# Fitting a minibinder to diadenosine tetraphosphatase

This site on an alphaproteobacterial diadenosine tetraphosphatase posed a mixed chemical problem. Aromatic rings, on helices and a loop, lay among small polar groups and charges of both signs. A binder had to cover greasy surface while compensating any polar groups it stripped of water.

Below is a ranked series of variants of a 74-residue helical minibinder, each made from the baseline, meaning the best design up to that point. All structures and binding changes were computed, not measured.

Target sequence: MDKIIYAIGDVHGRDDLLRDLHEHIRDYHKLMHSGRDAEFIHVGDYIDGGAHSREVIDRLMSGLGDFQMTCLLGNHEAMLLECLATDNRQAWYTWLSNGGEETLASFGMSLRFGGYDPDELRACLGEERIAWLKSLPLYKTIAPYLFVHAGIAPGVPIDEQQPKDMLWIRSRFLESEKDHGYVVVHGHTPGDEPVVKTNRICIDTGATSNGLLSAAVLHGTAAPVFLRAVGRPGKTA

Starting binder: SMAQLRAIRGKLLALQHTFNEQELNAAEKQDLWDKLTALEDEIDEIEKTANAEELEDIAILREHIAFVKELILQ

Computed backbone of the complex, before any changes:
């Protein structure tokens, strides 16, 4: 397939960086790949931490007009969905300790100690956003690439992978030198710059912590090119 | 006071976040445990003069601390 892929790293409520990066990618495509078919693939973690999670969700739900868009499920979206499915304070503590308060604040809500019942959270988000979040796939393959939020368990076929690994894995995947049968394009574990290995590409550059949102430009087996949006580090910059 | 209880909750969320983000060794788990115990000690002092609303919030904080301590023991 001769499609250009723009893979976008973890956003974490930084709508300003997402907006800027989408504009940079559009300009880059017009200059470098005019008339070529293209797809934007976002690798998850749109919410939590940064101040503008609502705006990020709404931007992604609006689409890109003439570009195909895919948004994968990140572990932060999975934590939010778990809070909708259960009245379990442990799920709330876990989500809140991972930046969930900032997501609630972006919807105009404040948190009490005990958390919310699922109906209150559902009313806050609205059924359209909930349906969108529930629709997000765990992975996508476009040869030779596999796109996934966190990674995969080494040595396990993609159709036997556990969702927990695809959402949460770190060292066991990151340190593996196994040939996965794909070049795995992922986020979840932030660094100061994109990581390129023979078996994986990490595009999480810490949108909140570093003020850096990165995209990989991928087509065929060509070496990746990286685009970026840069801003102030922090929750509200 | 409610201000004190809110401060304790903030510390507790930060401590749980540290546990969530790292693969902690035994010494780091012990340090986290000691910090959680220190929060329980702060709560004990506040409880001595707590009103009914504060007692309800204290119960929630104790449950949350217990949950993080259970995570450490796994």
């Amino acid at each position: 397939m001769d499609k250009i892929i723009y893979a976008i790293g973890d956003v974490h409520g930084r709508d300003d960086l997402l907006r800027d990066l989408h504009e940079h990618i559009r300009d880059y495509h017009k200059l470098m790949h005019s008339g070529r078919d293209a797809e934007f693939i976002h690798v998850g973690d749109y919410i939590d931490g940064g101040a503008h999670s609502r705006e990020v969700i709404d931007r992604l739900m609006s689409g890109l007009g003439d570009f195909q868009m895919t948004c994968l499920l990140g572990n932060h979206e999975a934590m939010l969905l778990e809070c909708l499915a259960t009245d379990n304070r442990q799920a709330w503590y876990t989500w809140l300790s991972n930046g969930g308060e900032e997501t609630l604040a972006s919807f105009g809500m404040s948190l009490r100690f005990g958390g919310y019942d699922p109906d209150e959270l559902r009313a806050c988000l609205g059924e359209e956003r909930i349906a969108w979040l529930k629709s997000l796939p765990l992975y996508k393959t476009i040869a030779p690439y596999l796109f996934v939020h966190a990674g995969i368990a080494p040595g396990v076929p993609i159709d036997e992978q556990q969702p927990k690994d695809m959402l949460w894995i770190r060292s066991r995947f990151l340190e593996s030198e196994k040939d996965h049968g794909y070049v795995v394009v992922h986020g979840h574990t932030p660094g100061d710059e994109p990581v390129v290995k023979t078996n994986r590409i990490c595009i999480d550059t810490g949108a909140t912590s570093n003020g850096l949102l990165s995209a990989a430009v991928l087509h065929g087996t060509a070496a990746p090119v990286f685009l970026r949006a840069v801003g102030r580090p922090g929750k509200t910059a | 006071s409610m201000a004190q209880l809110r401060a304790i909750r903030g510390k507790l969320l930060a401590l749980q976040h540290t546990f969530n983000e790292q693969e902690l060794n035994a010494a780091e788990k012990q340090d986290l445990w000691d910090k959680l115990t220190a929060l329980e000690d702060e709560i004990d002092e506040i409880e001595k003069t707590a009103n009914a609303e504060e007692l309800e919030d204290i119960a929630i904080l104790r449950e949350h601390i217990a949950f993080v301590k259970e995570l450490i023991l796994q």

## 1. H64K

Binder His64, on helix 3, rested against target Tyr93. With H64K, predicted affinity worsened. The variant could not be placed reliably on the target, so its contacts were unknown. A flexible, charged lysine may have been a poor substitute for a flat ring. His64 stayed.

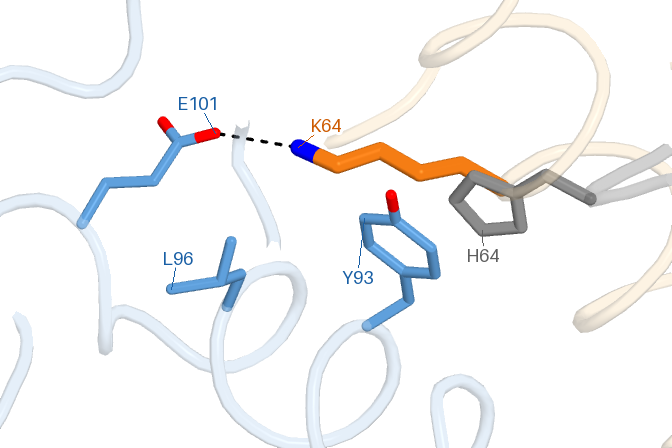
H64K, with the old side chain in gray, the new one in orange, and target Tyr93, Leu96 and Glu101 in blue. Throughout, dashed lines are the polar contacts of just the one model drawn; some don't hold up in repeat predictions, and the text doesn't count them.

## 2. D57A

Binder Asp57, on helix 3, touched Phe113 in a target loop. Once D57A was made, the binder was predicted to bind more tightly. Ala57 kept that contact, and binder Met2 also reached the ring. A methyl group probably suited this greasy neighbor better than a carboxylate, which is costly to dehydrate. This became the baseline.

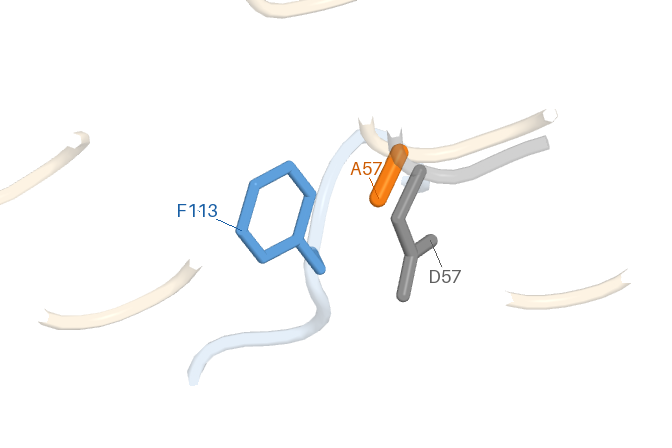
D57A beside target Phe113.

## 3. L5Y

Binder Leu5 met target Phe113 from helix 1. What happened to modelled binding with L5Y was that it went down. Tyr5 touched Phe113 and hydrogen-bonded to its backbone, and binder Glu53 gained a contact there, but binder Arg6, Arg9 and Ile60 lost theirs. The larger ring likely disturbed the surrounding cluster, and Leu5 was kept.

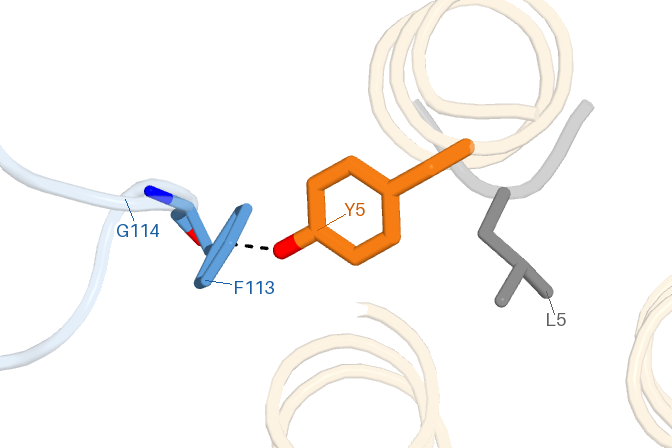
L5Y with target Phe113 and Gly114.

## 4. H64A

This swap removed the binder histidine ring that lay against target Tyr93. Compared with the baseline, H64A showed a large loss of predicted affinity. No dependable binding geometry emerged. Alanine presumably left too little side chain to cover the tyrosine, and the swap was dropped.

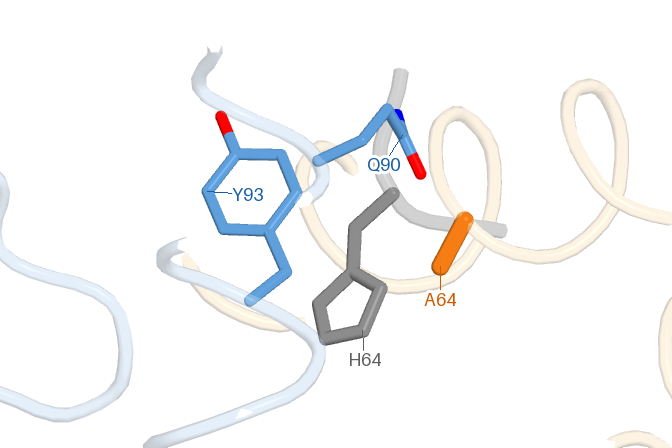
H64A with target Gln90 and Tyr93.

## 5. E63Q

Binder Glu63, on helix 3, formed a salt bridge with target Arg89, and both leaned on and hydrogen-bonded to target Tyr93. The thing to know about E63Q is that it weakened the computed interaction. Gln63 made only a hydrogen bond to Arg89. Losing the charge, the tyrosine contacts or both could explain the result. Glu63 remained.

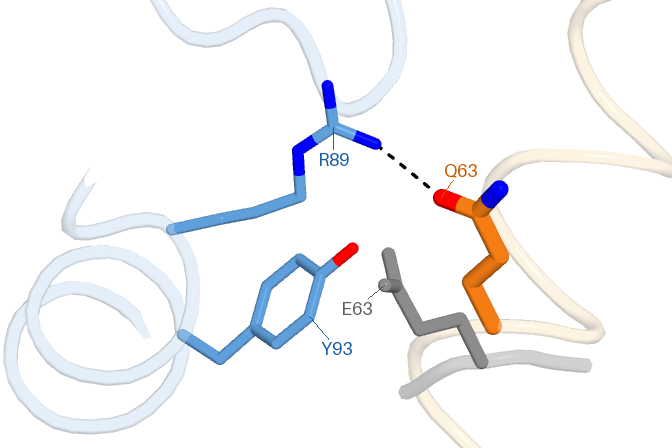
E63Q with target Arg89 and Tyr93.

## 6. F67H

Binder Phe67, on helix 3, covered target Gln90 and Tyr93. With F67H, predicted affinity worsened sharply. The modelled complex was too uncertain to interpret, but a smaller, more polar ring plausibly gave up useful hydrophobic contact. Phe67 was retained.

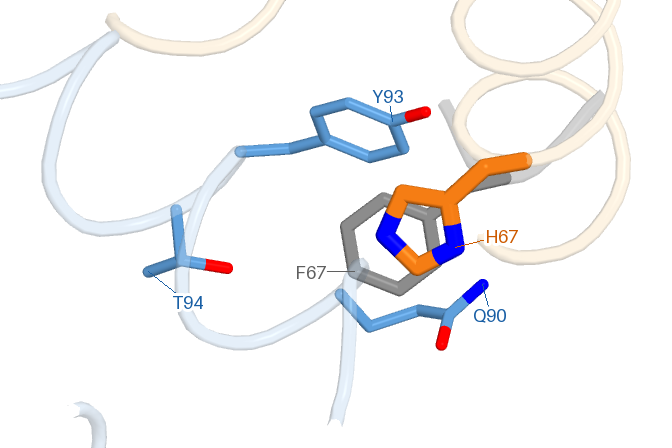
F67H with target Gln90, Tyr93 and Thr94.

## 7. H64Y

Here a larger aromatic replaced binder His64, the neighbor of target Tyr93. Once H64Y was in place, the binder was expected to bind far more loosely. It had no trustworthy placement. Aromatic character alone was apparently insufficient, so histidine's size or ring nitrogens may have mattered. The baseline stood.

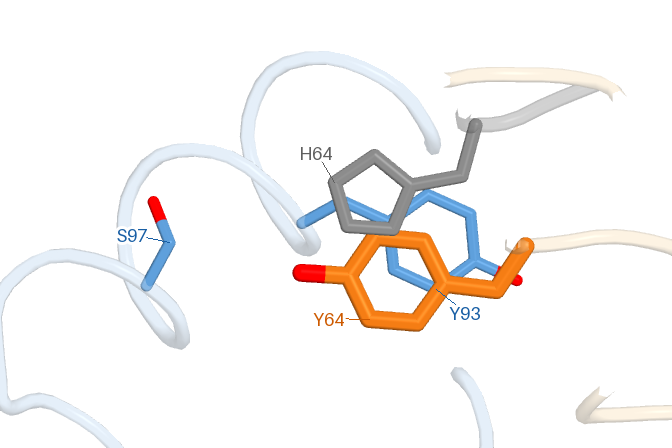
H64Y with target Tyr93 and Ser97.

## 8. E63S

Binder Glu63, linked to target Arg89 and Tyr93, became a short, neutral residue. With E63S, modelled binding went down. Ser63 hydrogen-bonded to Tyr93 but lost the packing and the salt bridge. Elsewhere, binder Leu13 reached target Glu101, while binder Glu23 lost a hydrogen bond to target Ser171. A hydrogen bond alone seemed inadequate at position 63, and the swap was set aside.

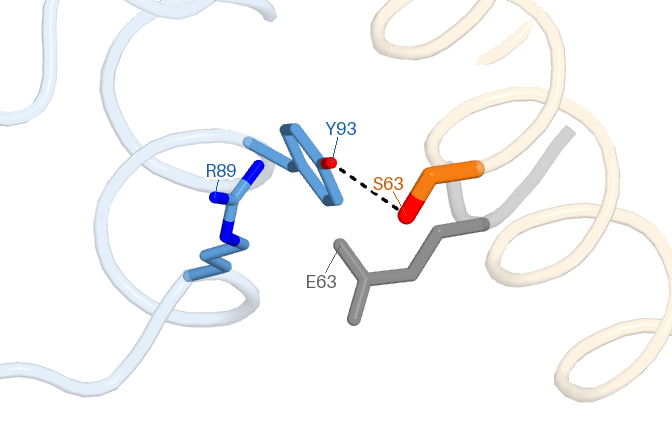
E63S with target Arg89 and Tyr93.

## 9. Q16Y

Binder Gln16, on helix 1, sat against target Ser97. Relative to the baseline, Q16Y showed a loss of predicted affinity. Tyr16 touched target Tyr93 and Thr94 and hydrogen-bonded to the latter, while binder Glu56 paired with target Arg112. However, binder Asn20 let go of target Ser97 and Asn98, and binder Glu21 lost its salt bridge to target Arg170. The bulky ring may have shifted the binder. Gln16 stayed.

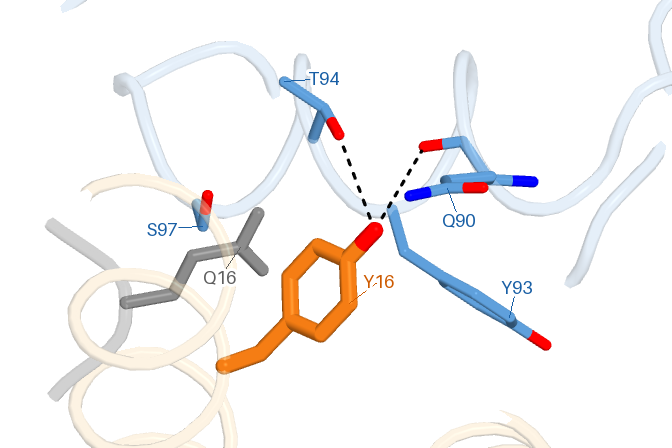
Q16Y with target Gln90, Tyr93, Thr94 and Ser97.

## 10. Q16R

The same binder glutamine, beside target Ser97, became a long cation. The main point about Q16R is that it greatly weakened the predicted interaction. No reliable contacts could be read, though arginine may have been too long or too hard to dehydrate here. It was not carried forward.

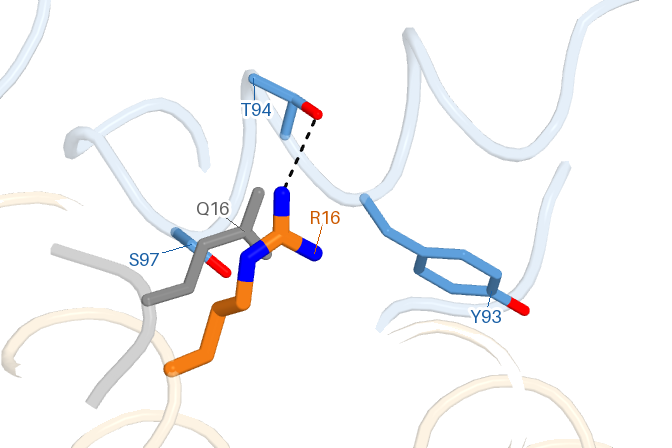
Q16R with target Tyr93, Thr94 and Ser97.

## 11. E63D

This swap shortened the binder acid that engaged target Arg89 and Tyr93. With E63D, predicted affinity improved. Asp63 kept both the packing and the hydrogen bond with Tyr93, although this model showed no salt bridge to Arg89. The contacts did not explain the gain; perhaps a shorter acid cost less flexibility to hold in place. Asp63 joined the baseline.

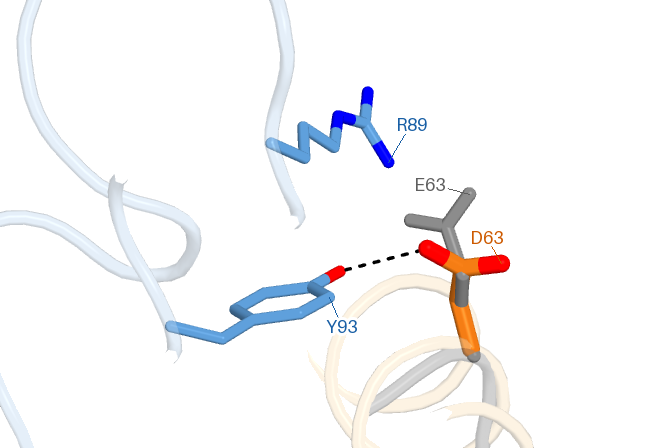
E63D with target Arg89 and Tyr93.

## 12. Q16H

Binder Gln16 still touched only target Ser97. Once Q16H was introduced, the binder was modelled as binding more tightly. His16 lay across target Tyr93, Thr94 and Ser97 and hydrogen-bonded to Ser97, a bond that binder Asn20 gave up. Binder Glu23 gained a hydrogen bond to the backbone of target Ser171. A compact polar ring probably fitted where tyrosine and arginine were too large. His16 was kept.

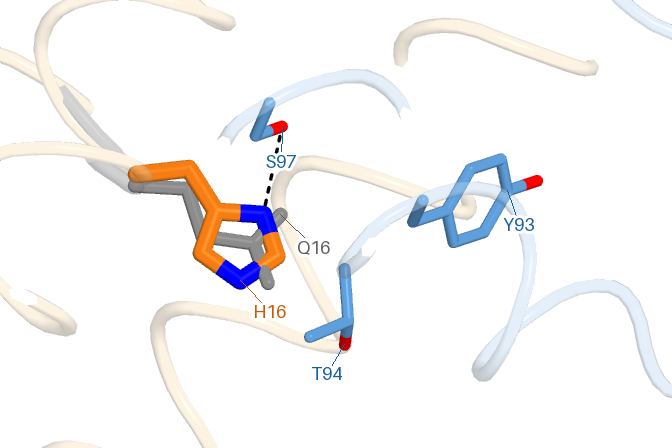
Q16H with target Tyr93, Thr94 and Ser97.

## 13. L13K

Binder Leu13, on helix 1, rested on target Ser97. What L13K did to computed binding was raise it. Lys13 kept that contact and extended to target Glu101, adding packing and a salt bridge, although binder His17 lost its hydrogen bond to the Ser97 backbone. Either reach or charge could have helped. Lys13 was carried forward.

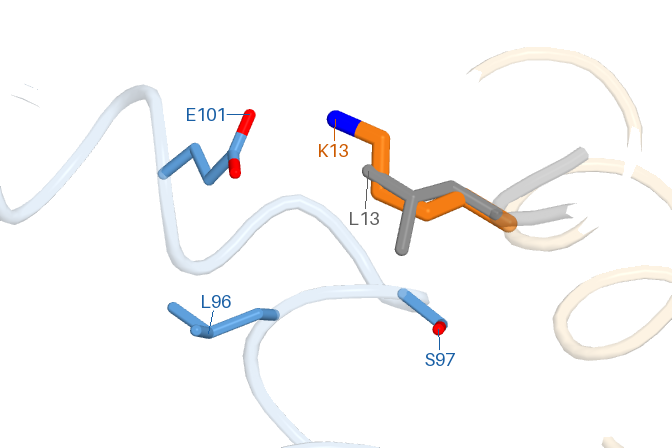
L13K with target Leu96, Ser97 and Glu101.

## 14. N20T

By now binder Asn20, on helix 1, only grazed target Thr94, Asn98 and Trp168. Against the baseline, N20T showed a gain in predicted affinity. Thr20 hydrogen-bonded to Asn98 and settled against both it and Trp168. Threonine's hydroxyl and methyl groups likely matched this partly polar, partly aromatic patch. The variant became the baseline.

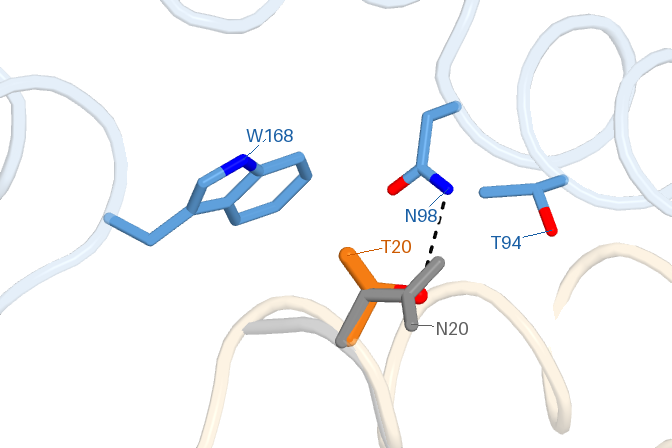
N20T with target Thr94, Asn98 and Trp168.

## 15. F67Q

An amide replaced the binder Phe67 ring over target Gln90 and Tyr93. The upshot of F67Q was a weaker modelled interaction. Gln67 touched both residues plus target Arg89, and some contacts formed elsewhere. However, binder Glu21 and Glu23 lost hydrogen bonds to target Arg170 and Ser171, and binder Lys13 lost its packing against target Glu101. As with histidine, a polar group seemed a poor replacement for the phenyl ring. Phe67 stayed.

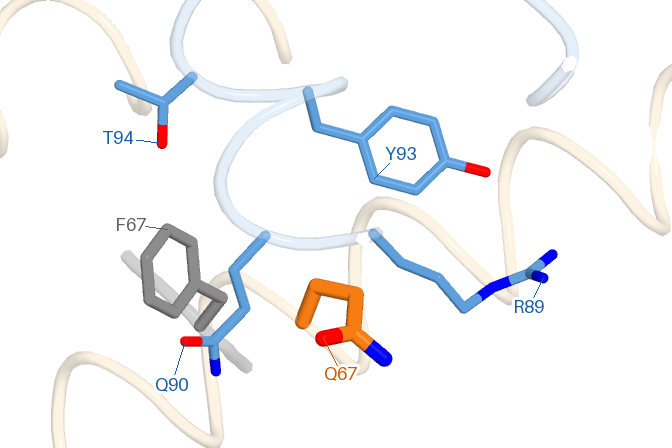
F67Q with target Arg89, Gln90, Tyr93 and Thr94.

## 16. K13M

Binder Lys13 touched target Ser97 and formed a salt bridge with target Glu101. With K13M, predicted affinity was about the same. Met13 contacted target Leu96, Ser97 and Glu101, and binder Ile60 picked up target Gly114. Extra packing may have offset the lost salt bridge, or reach may have mattered more than charge. The baseline kept Lys13.

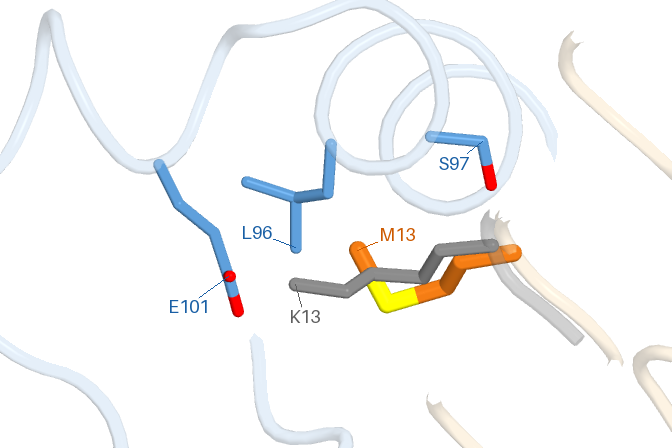
K13M with target Leu96, Ser97 and Glu101.

## What the target wants from a binder

The best design carried L13K/Q16H/N20T/D57A/E63D. Its predicted binding was far better than that of the start, and its interface was modelled with confidence.

Final binder: SMAQLRAIRGKLKALHHTFTEQELNAAEKQDLWDKLTALEDEIDEIEKTANAEELEAIAILRDHIAFVKELILQ

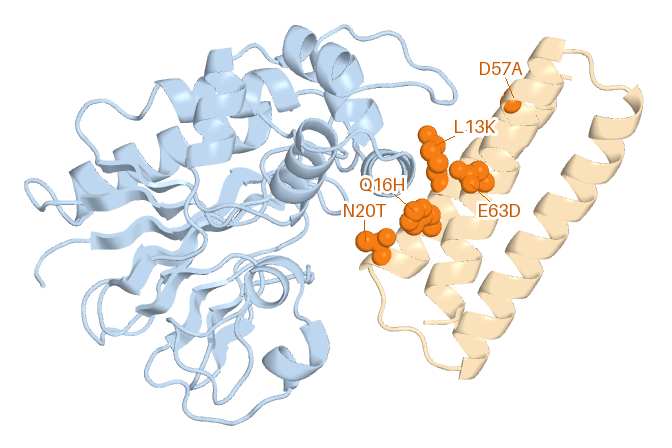
The final complex, with the target in pale blue, the binder in pale orange and side chains that differ from the start as orange spheres.

Around target Phe113, the predictions favored a largely nonpolar cradle formed by binder Met2, Leu5, Ala57, Ile60 and Leu61, together with Arg6 and Arg9. Around target Tyr93, they favored binder His64, Phe67 and an acid at 63, preferably aspartate, which also paired with target Arg89 in the final model.

Along binder helix 1, they favored a long side chain at 13 (lysine or methionine) reaching target Glu101, histidine at 16 against target Ser97, and threonine at 20 against target Asn98 and Trp168. Binder Arg9, His17, Glu21 and Glu23 added polar links to target Glu101, Asn98, Arg170 and Ser171, respectively, but were never varied.

By the same predictions, the binder choices to avoid were tyrosine at 5, aspartate at 57, oversized residues at 16, neutral residues at 63, polar residues at 67, and every tested replacement for His64.